# Nanobody edits against a DUF7768 domain-containing protein

A helical surface that mixes exposed hydrophobic side chains with polar and charged ones poses a chemical problem: a binder has to cover the greasy parts without burying unpaired charges. Here the surface belongs to a DUF7768 domain-containing protein, and the binder is a 117-residue nanobody. Every structure and outcome below comes from prediction, and none from an experiment.

Target sequence: MKKVYICSPYRPTGQNPEAERKRNVEKAQTACRLAIDAGYLPLAPHLYFTQMLNDDELFERFLGMAYGSLWLDEADEMWVIGTELSDGMKQELEYARKKNIPVTMKKV

Starting nanobody: QVQLQESGGGLVQAGGSLRLSCKASGIDDKSPFLTWYRQAPGKERELVALILGEDRLNTVDSVKGRFTISRDNVQNTVYLEMNNLKPEDTAVYYCNARGGGRYSFYWGQGTQVTVSS

Predicted structure:
Amino acid sequence: MKKVYICSPYRPTGQNPEAERKRNVEKAQTACRLAIDAGYLPLAPHLYFTQMLNDDELFERFLGMAYGSLWLDEADEMWVIGTELSDGMKQELEYARKKNIPVTMKKV
Amino acid sequence: QVQLQESGGGLVQAGGSLRLSCKASGIDDKSPFLTWYRQAPGKERELVALILGEDRLNTVDSVKGRFTISRDNVQNTVYLEMNNLKPEDTAVYYCNARGGGRYSFYWGQGTQVTVSS
């Protein structure tokens, strides 16, 4: 079964951070559902590690990002969700390019 | 078990460079995160940079592009390359390792960095 890394925003950038975070989580969940329906195993570190790590605490955010990159190493491909890339998404995309992980842009 | 020794601090003019080193003993794998923190007078200790293994790293925005963390697993040494230093970088710099599996943190004694204008 192919594994797909879900690259999508998590951190809010606007004036309503709680609602934006919730919308970002829902978008990532929708992308994971599309992957499941297509026969993939979705890898979504920002949905998983944020349940155990406080993303508002800088050390724990860096820790979660490091663990996420370990999951990205195991991916067969990456789906980039949406057209606006956060700084975290840009780092993940650059890493995927260096590792020759195929990248597909998706809208949800 | 884990012991950390920082070195490489000193007095430097603004715009200058320093390379800090942290020799770690008792670490033999890539599992512990090695971090640099700093503490300016009258302020709380703050995160500067973090590395896992040799290539999974992040730095805080205030030093991004100026500071680079790296690790030599053969010598069990982590480095902080500091370029374009500013007076606000003046602080005691500490390295830190997480070990022991119970949220135990190991700290070094710190190394003073002083950036004059």

Numbering runs sequentially along each chain and follows no antibody scheme. Edits are always to the nanobody. Each design is made from, and compared with, the baseline: the best design so far, initially the starting nanobody.

Design 1. L50E, R56L and T59N all fall in CDR2. Leu50 packs against the target's Phe59 and Phe62, which Thr59 grazes, while Arg56 contacts target Ser69, Leu70 and Asp73. The design comes out behind in the prediction, with no reliable pose. A carboxylate facing two phenyl rings is a plausible cause, though the edits cannot be separated.

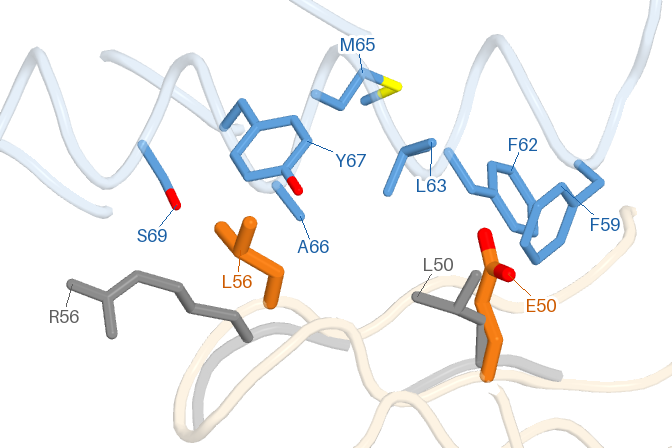
R56L and L50E overlaid on the earlier pose near target Phe59, Phe62 and Ser69, with old side chains gray, new ones orange and target residues blue. Here and below, any dashes link polar atoms that lie close in one sampled model; some don't hold up in repeat predictions, and the text doesn't count them.

Design 2. G100L adds a side chain at a CDR3 position that makes no consistent contact. The prediction puts it about level with the baseline, which stays. The leucine also finds no steady partner, so it probably has little to contribute.

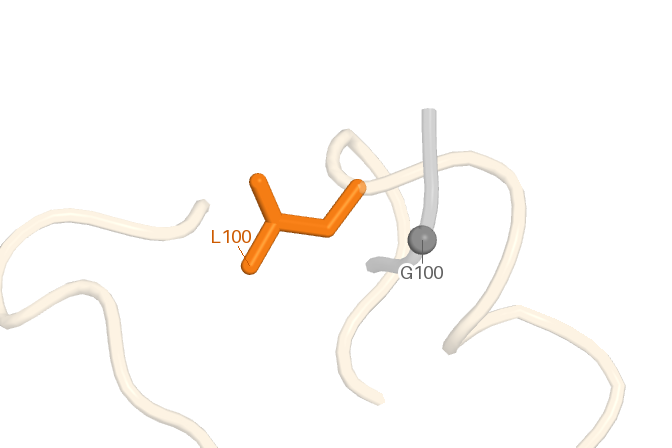
G100L, with the old binder overlaid on the new pose and no target residue near enough to draw.

Design 3. R56Y, T59L and R98E remove Arg56's salt bridge to target Asp73, Thr59's light touch on target Phe62, and the packing of CDR3's Arg98 on target Phe59. This combination falls behind, and the model cannot place it with confidence. An acid beside the target's Phe59 may be costly, but any of the edits could contribute.

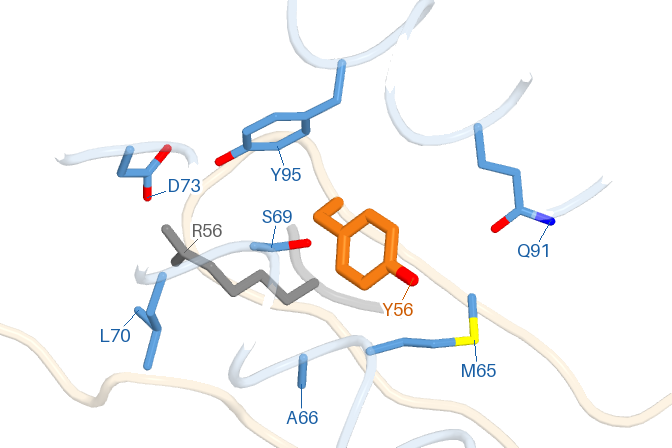
R56Y near target Ser69, Leu70, Asp73 and Tyr95.

Design 4. R56V and N58Y replace the arginine that hydrogen-bonds to target Ser69 and the CDR2 asparagine resting on target Phe62. The baseline again comes out ahead. The variant has no dependable pose, so there are no contacts to explain the loss.

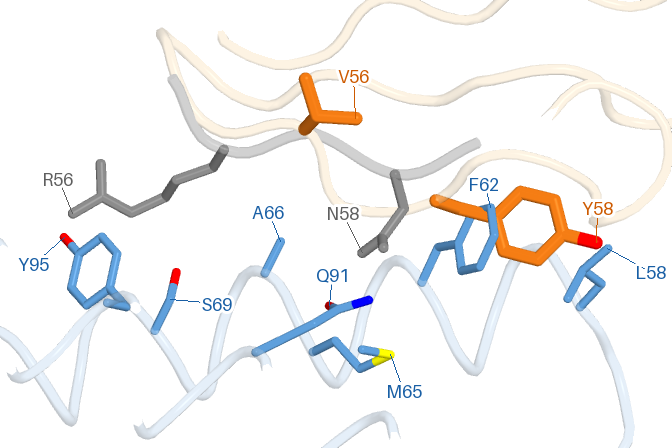
R56V and N58Y overlaid on the earlier pose near target Phe62, Ser69 and Gln91.

Design 5. L52Y enlarges a CDR2 residue that skims target Ala66 and Leu70, and R98G removes a side chain lying on target Phe59. The result is roughly a tie, and neither edit is kept. Tyr52 packs on target Leu70, Asn58 gains a hydrogen bond to target Gln91, and Gly98 has no steady contact. Gains and losses may cancel.

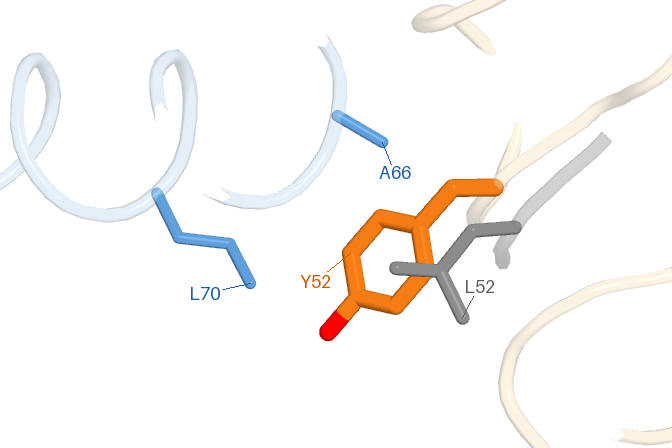
L52Y beside target Ala66 and Leu70.

Design 6. G53R and R98Y change a CDR2 glycine with no regular partner and the arginine on target Phe59. The design comes out ahead in the prediction and becomes the baseline. Arg53 forms a salt bridge with target Asp73, and Tyr98 covers target Phe59 and Leu63. Both the charge pair and the ring on a hydrophobic surface make chemical sense, and either could explain the gain.

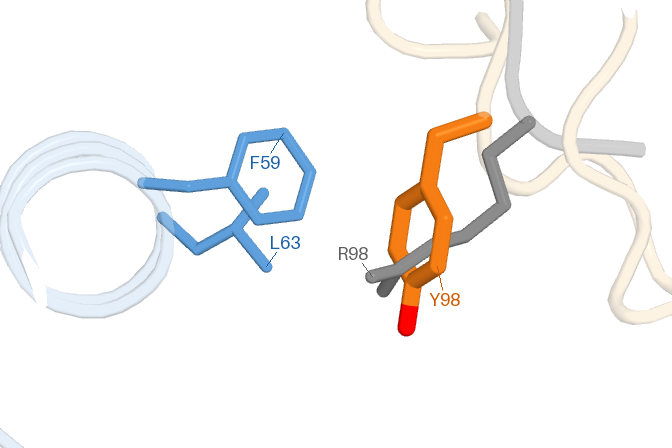
R98Y beside target Phe59 and Leu63.

Design 7. N58D puts a charge on the residue lying against target Phe62. It finishes behind the baseline. Asp58 still meets that ring, but the pose shifts: some CDR2 contacts appear, while Thr35 leaves target Phe59 and framework Leu47 leaves target Phe62. Since the shape hardly changes, the cost of stripping water from the carboxylate is a likely reason.

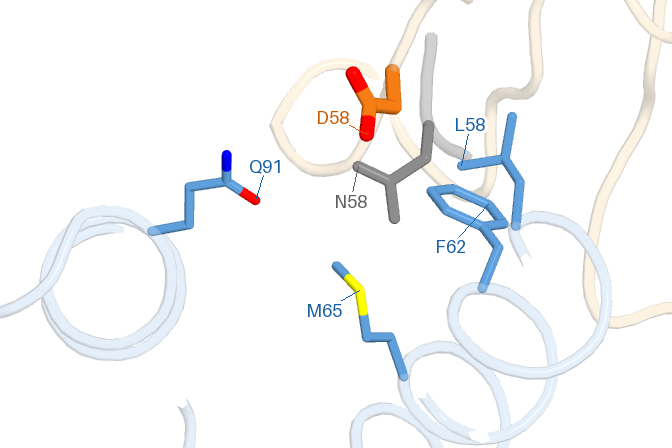
N58D among target Leu58, Phe62, Met65 and Gln91.

Design 8. T35L in CDR1 and Y98D alter two residues that pack on target Phe59, with Tyr98 also reaching target Leu63. The prediction places the pair behind and yields no convincing pose. Aspartate seems a poor match for this hydrophobic patch, although crowding by Leu35 is also possible.

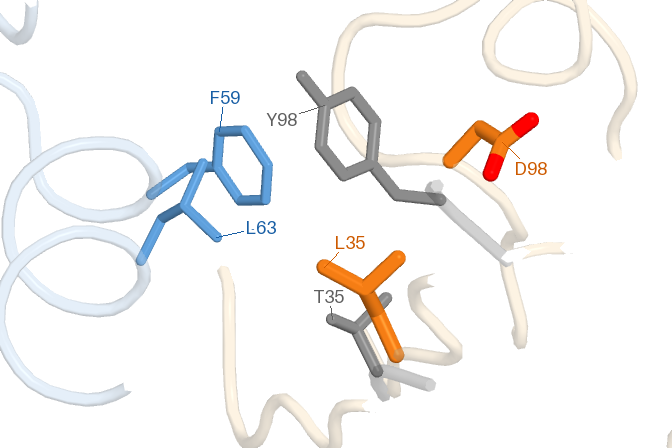
T35L and Y98D near target Phe59 and Leu63.

Design 9. F33I, L52F and F105H span all three CDRs. Phe33 lies on target Leu63, Ala66 and Tyr67, Leu52 on target Leu70, and Phe105 on target Phe59. The design moves ahead, and all three edits carry forward. Ile33 packs on target Phe59 and Leu63, Phe52 spreads over target Ala66, Tyr67 and Leu70, and His105 stays on target Phe59. The new ring may fit where the old one makes room, but no edit is isolated.

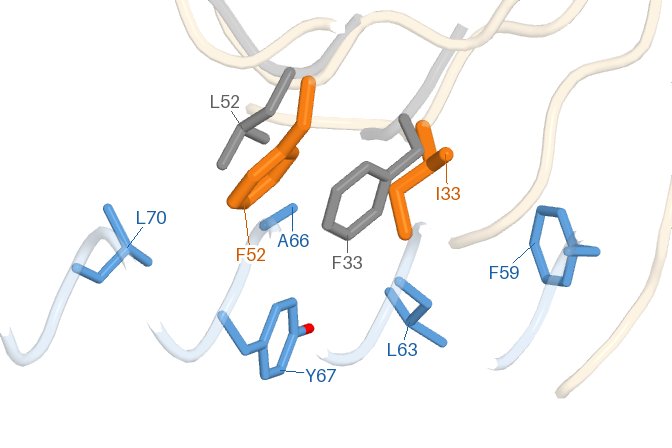
F33I and L52F along target Phe59, Leu63, Ala66, Tyr67 and Leu70.

Design 10. L50Y and R53Q replace the leucine on target Phe59 and Phe62 and an arginine that now only brushes target Leu70. This design lands far behind. Tyr50 keeps only target Phe62, Asn58 loses that same ring, and Gln53 remains marginal. Bulk at position 50 probably disturbs the packing, though the lost charge may matter too.

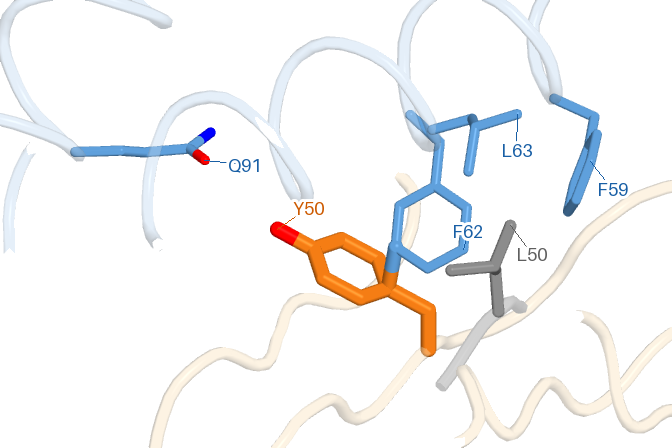
L50Y near target Phe59, Phe62 and Leu63.

Design 11. The edits are T35A, R56I and H105F. Thr35 grazes target Phe59 and His105 packs on it, while Arg56 bonds to target Ser69, Tyr95 and Asp73. The prediction shows no clear change, so the baseline stands. In a shifted pose, Ile56 packs on target Phe62, Ser69 and Tyr95, Phe105 keeps target Phe59, and Ala35 has no steady contact. Nonpolar packing may offset the arginine's lost bonds.

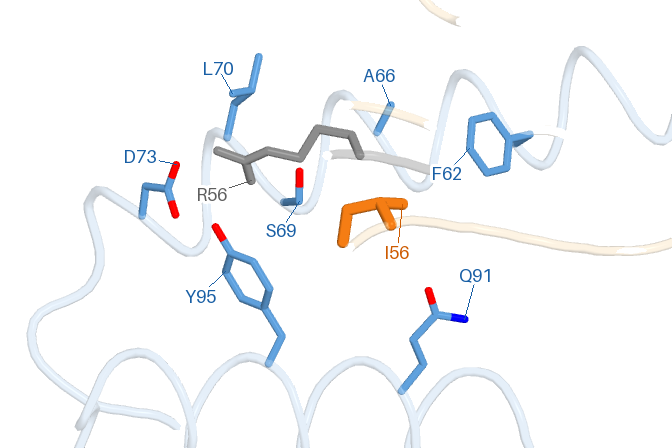
R56I among target Phe62, Ser69, Asp73 and Tyr95.

Design 12. R56L, this time alone, removes the hydrogen bonds to target Ser69 and Tyr95 and the salt bridge to target Asp73. It comes out ahead and is the new baseline. The pose shifts, Leu56 settles on target Phe62, Met65 and Ala66, and Ile33 and Phe52 also reach target Phe62. Burying this patch appears to be worth more than polar bonds that compete with water. Design 1's loss therefore probably reflects its other edits or its earlier background.

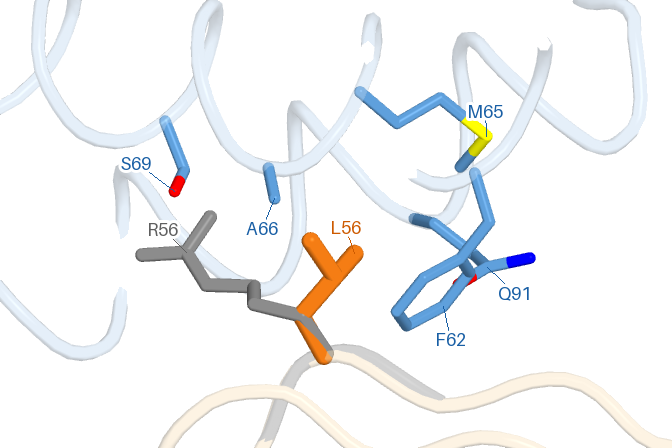
R56L near target Phe62, Met65 and Ala66, with the old binder overlaid on the new pose.

Design 13. L50F puts a ring in place of the leucine bridging target Phe59 and Phe62. The variant trails in the prediction. Phe50 holds only target Phe62, and although Leu47 regains that residue, Ile33, Phe52 and Leu56 all lose it. The larger side chain seems to keep its neighbors from closing in.

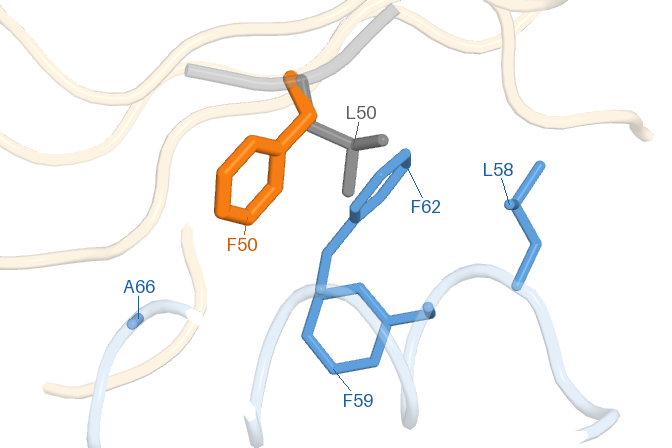
L50F near target Leu58, Phe59, Phe62 and Ala66.

Design 14. L50I reshapes that same leucine, and D55W replaces a CDR2 aspartate that touches target Tyr95 and forms a salt bridge with target Lys98. The design pulls ahead, and both edits are kept. Ile50 retains both target phenylalanines, Trp55 packs on target Ser69, Gln91 and Tyr95, and Leu57's backbone gains a hydrogen bond to target Gln91. The broad indole is the likelier contributor, though it is not tested alone.

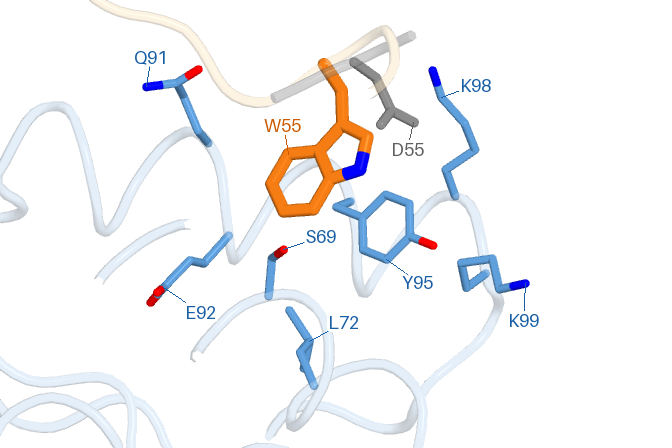
D55W near target Ser69, Gln91, Tyr95 and Lys98.

Design 15. W55I and N58D change the tryptophan on target Ser69, Gln91 and Tyr95 and the asparagine on target Phe62. The design drops far behind. Ile55 reaches only target Tyr95, Asp58 hardly meets the target, and Leu57's backbone hydrogen bond disappears. Reduced coverage probably adds to the charge penalty suggested by design 7.

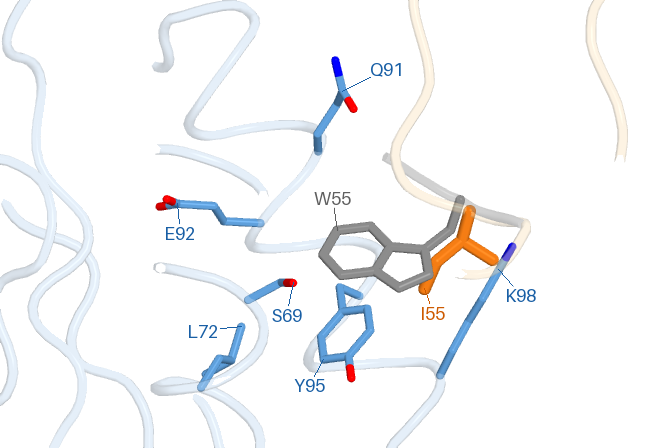
W55I near target Ser69, Gln91 and Tyr95.

Design 16. I50Y and Y98A alter two residues on target Phe59, which also touch target Phe62 and Leu63, respectively. The baseline stays ahead by a wide margin. Tyr50 contacts only target Phe62, Ala98 only target Phe59, and Leu47 and Asn58 each lose a contact with those rings. Too much bulk at one position and too little at the other may both contribute.

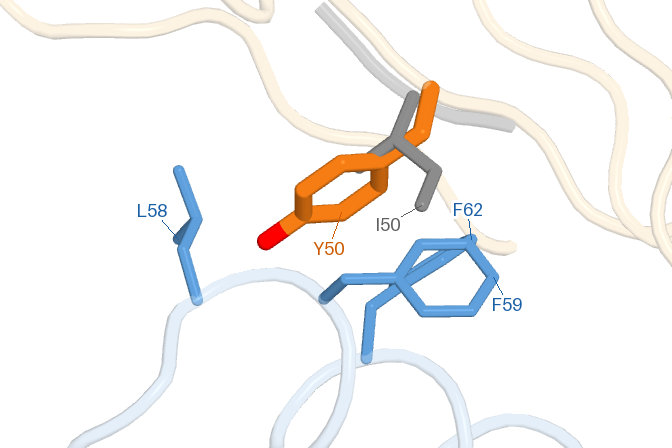
I50Y beside target Leu58, Phe59 and Phe62.

Design 17. I50F and Y98R replace the same two residues, again on target Phe59, Phe62 and Leu63. The prediction puts this design far behind. Phe50 packs on target Leu58, Phe59 and Phe62, but Arg98 misses target Leu63 and His105 leaves target Phe59. The ring may crowd the interface even while touching more of it, and the arginine may add to the loss.

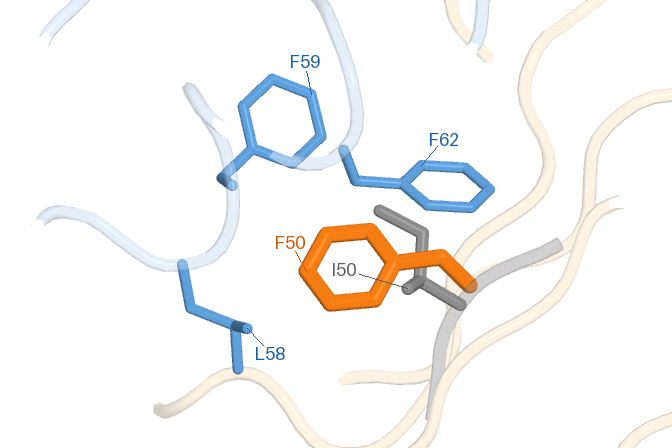
I50F beside target Leu58, Phe59 and Phe62.

Design 18. F52W enlarges the ring lying on target Phe62, Ala66 and Leu70. It comes out behind. Trp52 keeps those partners, but Ile33 loses target Ala66, Asn58 loses target Phe62, and Arg53 loses a hydrogen bond to target Tyr95. The extra bulk seems to displace its neighbors.

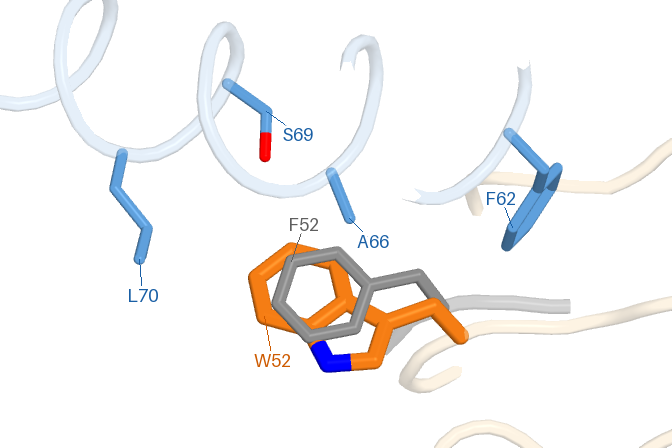
F52W near target Phe62, Ala66, Ser69 and Leu70.

Design 14 is the best overall, far ahead of the start and with a confidently predicted interface. It carries F33I, L50I, L52F, G53R, D55W, R56L, R98Y and F105H.

Final nanobody: QVQLQESGGGLVQAGGSLRLSCKASGIDDKSPILTWYRQAPGKERELVAIIFREWLLNTVDSVKGRFTISRDNVQNTVYLEMNNLKPEDTAVYYCNAYGGGRYSHYWGQGTQVTVSS

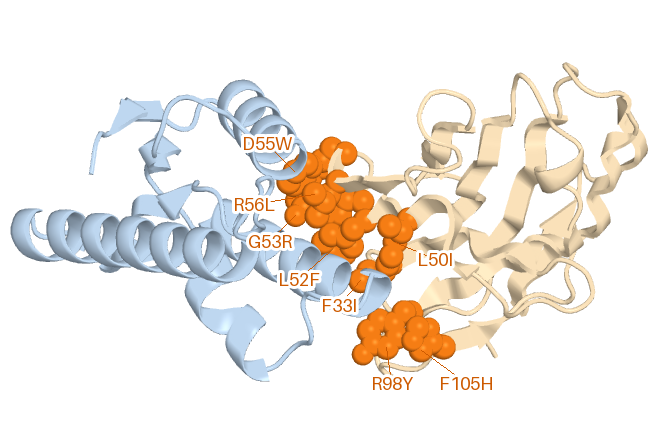
The final complex, with the target pale blue, the binder pale orange and side chains that differ from the start as orange spheres.

The predictions favor close, uncrowded hydrophobic packing around the target's Phe59, Phe62, Leu63 and Ala66, supplied largely by CDR2. On the nanobody, that means leucine or isoleucine at 50, leucine at 56, phenylalanine at 52 and neutral asparagine at 58. Ile33 and Tyr98 complete the cover, and Trp55 extends it to target Gln91 and Tyr95, though these arrive alongside other edits. The modelled salt bridges sit around this core, from Arg53 to target Asp73 and from framework Lys64 to target Asp87.

The predictions disfavor aromatic rings at 50, tryptophan at 52 and aspartate at 58. Acids at 50 or 98 also look risky, although they appear only in combinations. For this target, they favor side chains sized to fit the hydrophobic patch, even where that means giving up a salt bridge.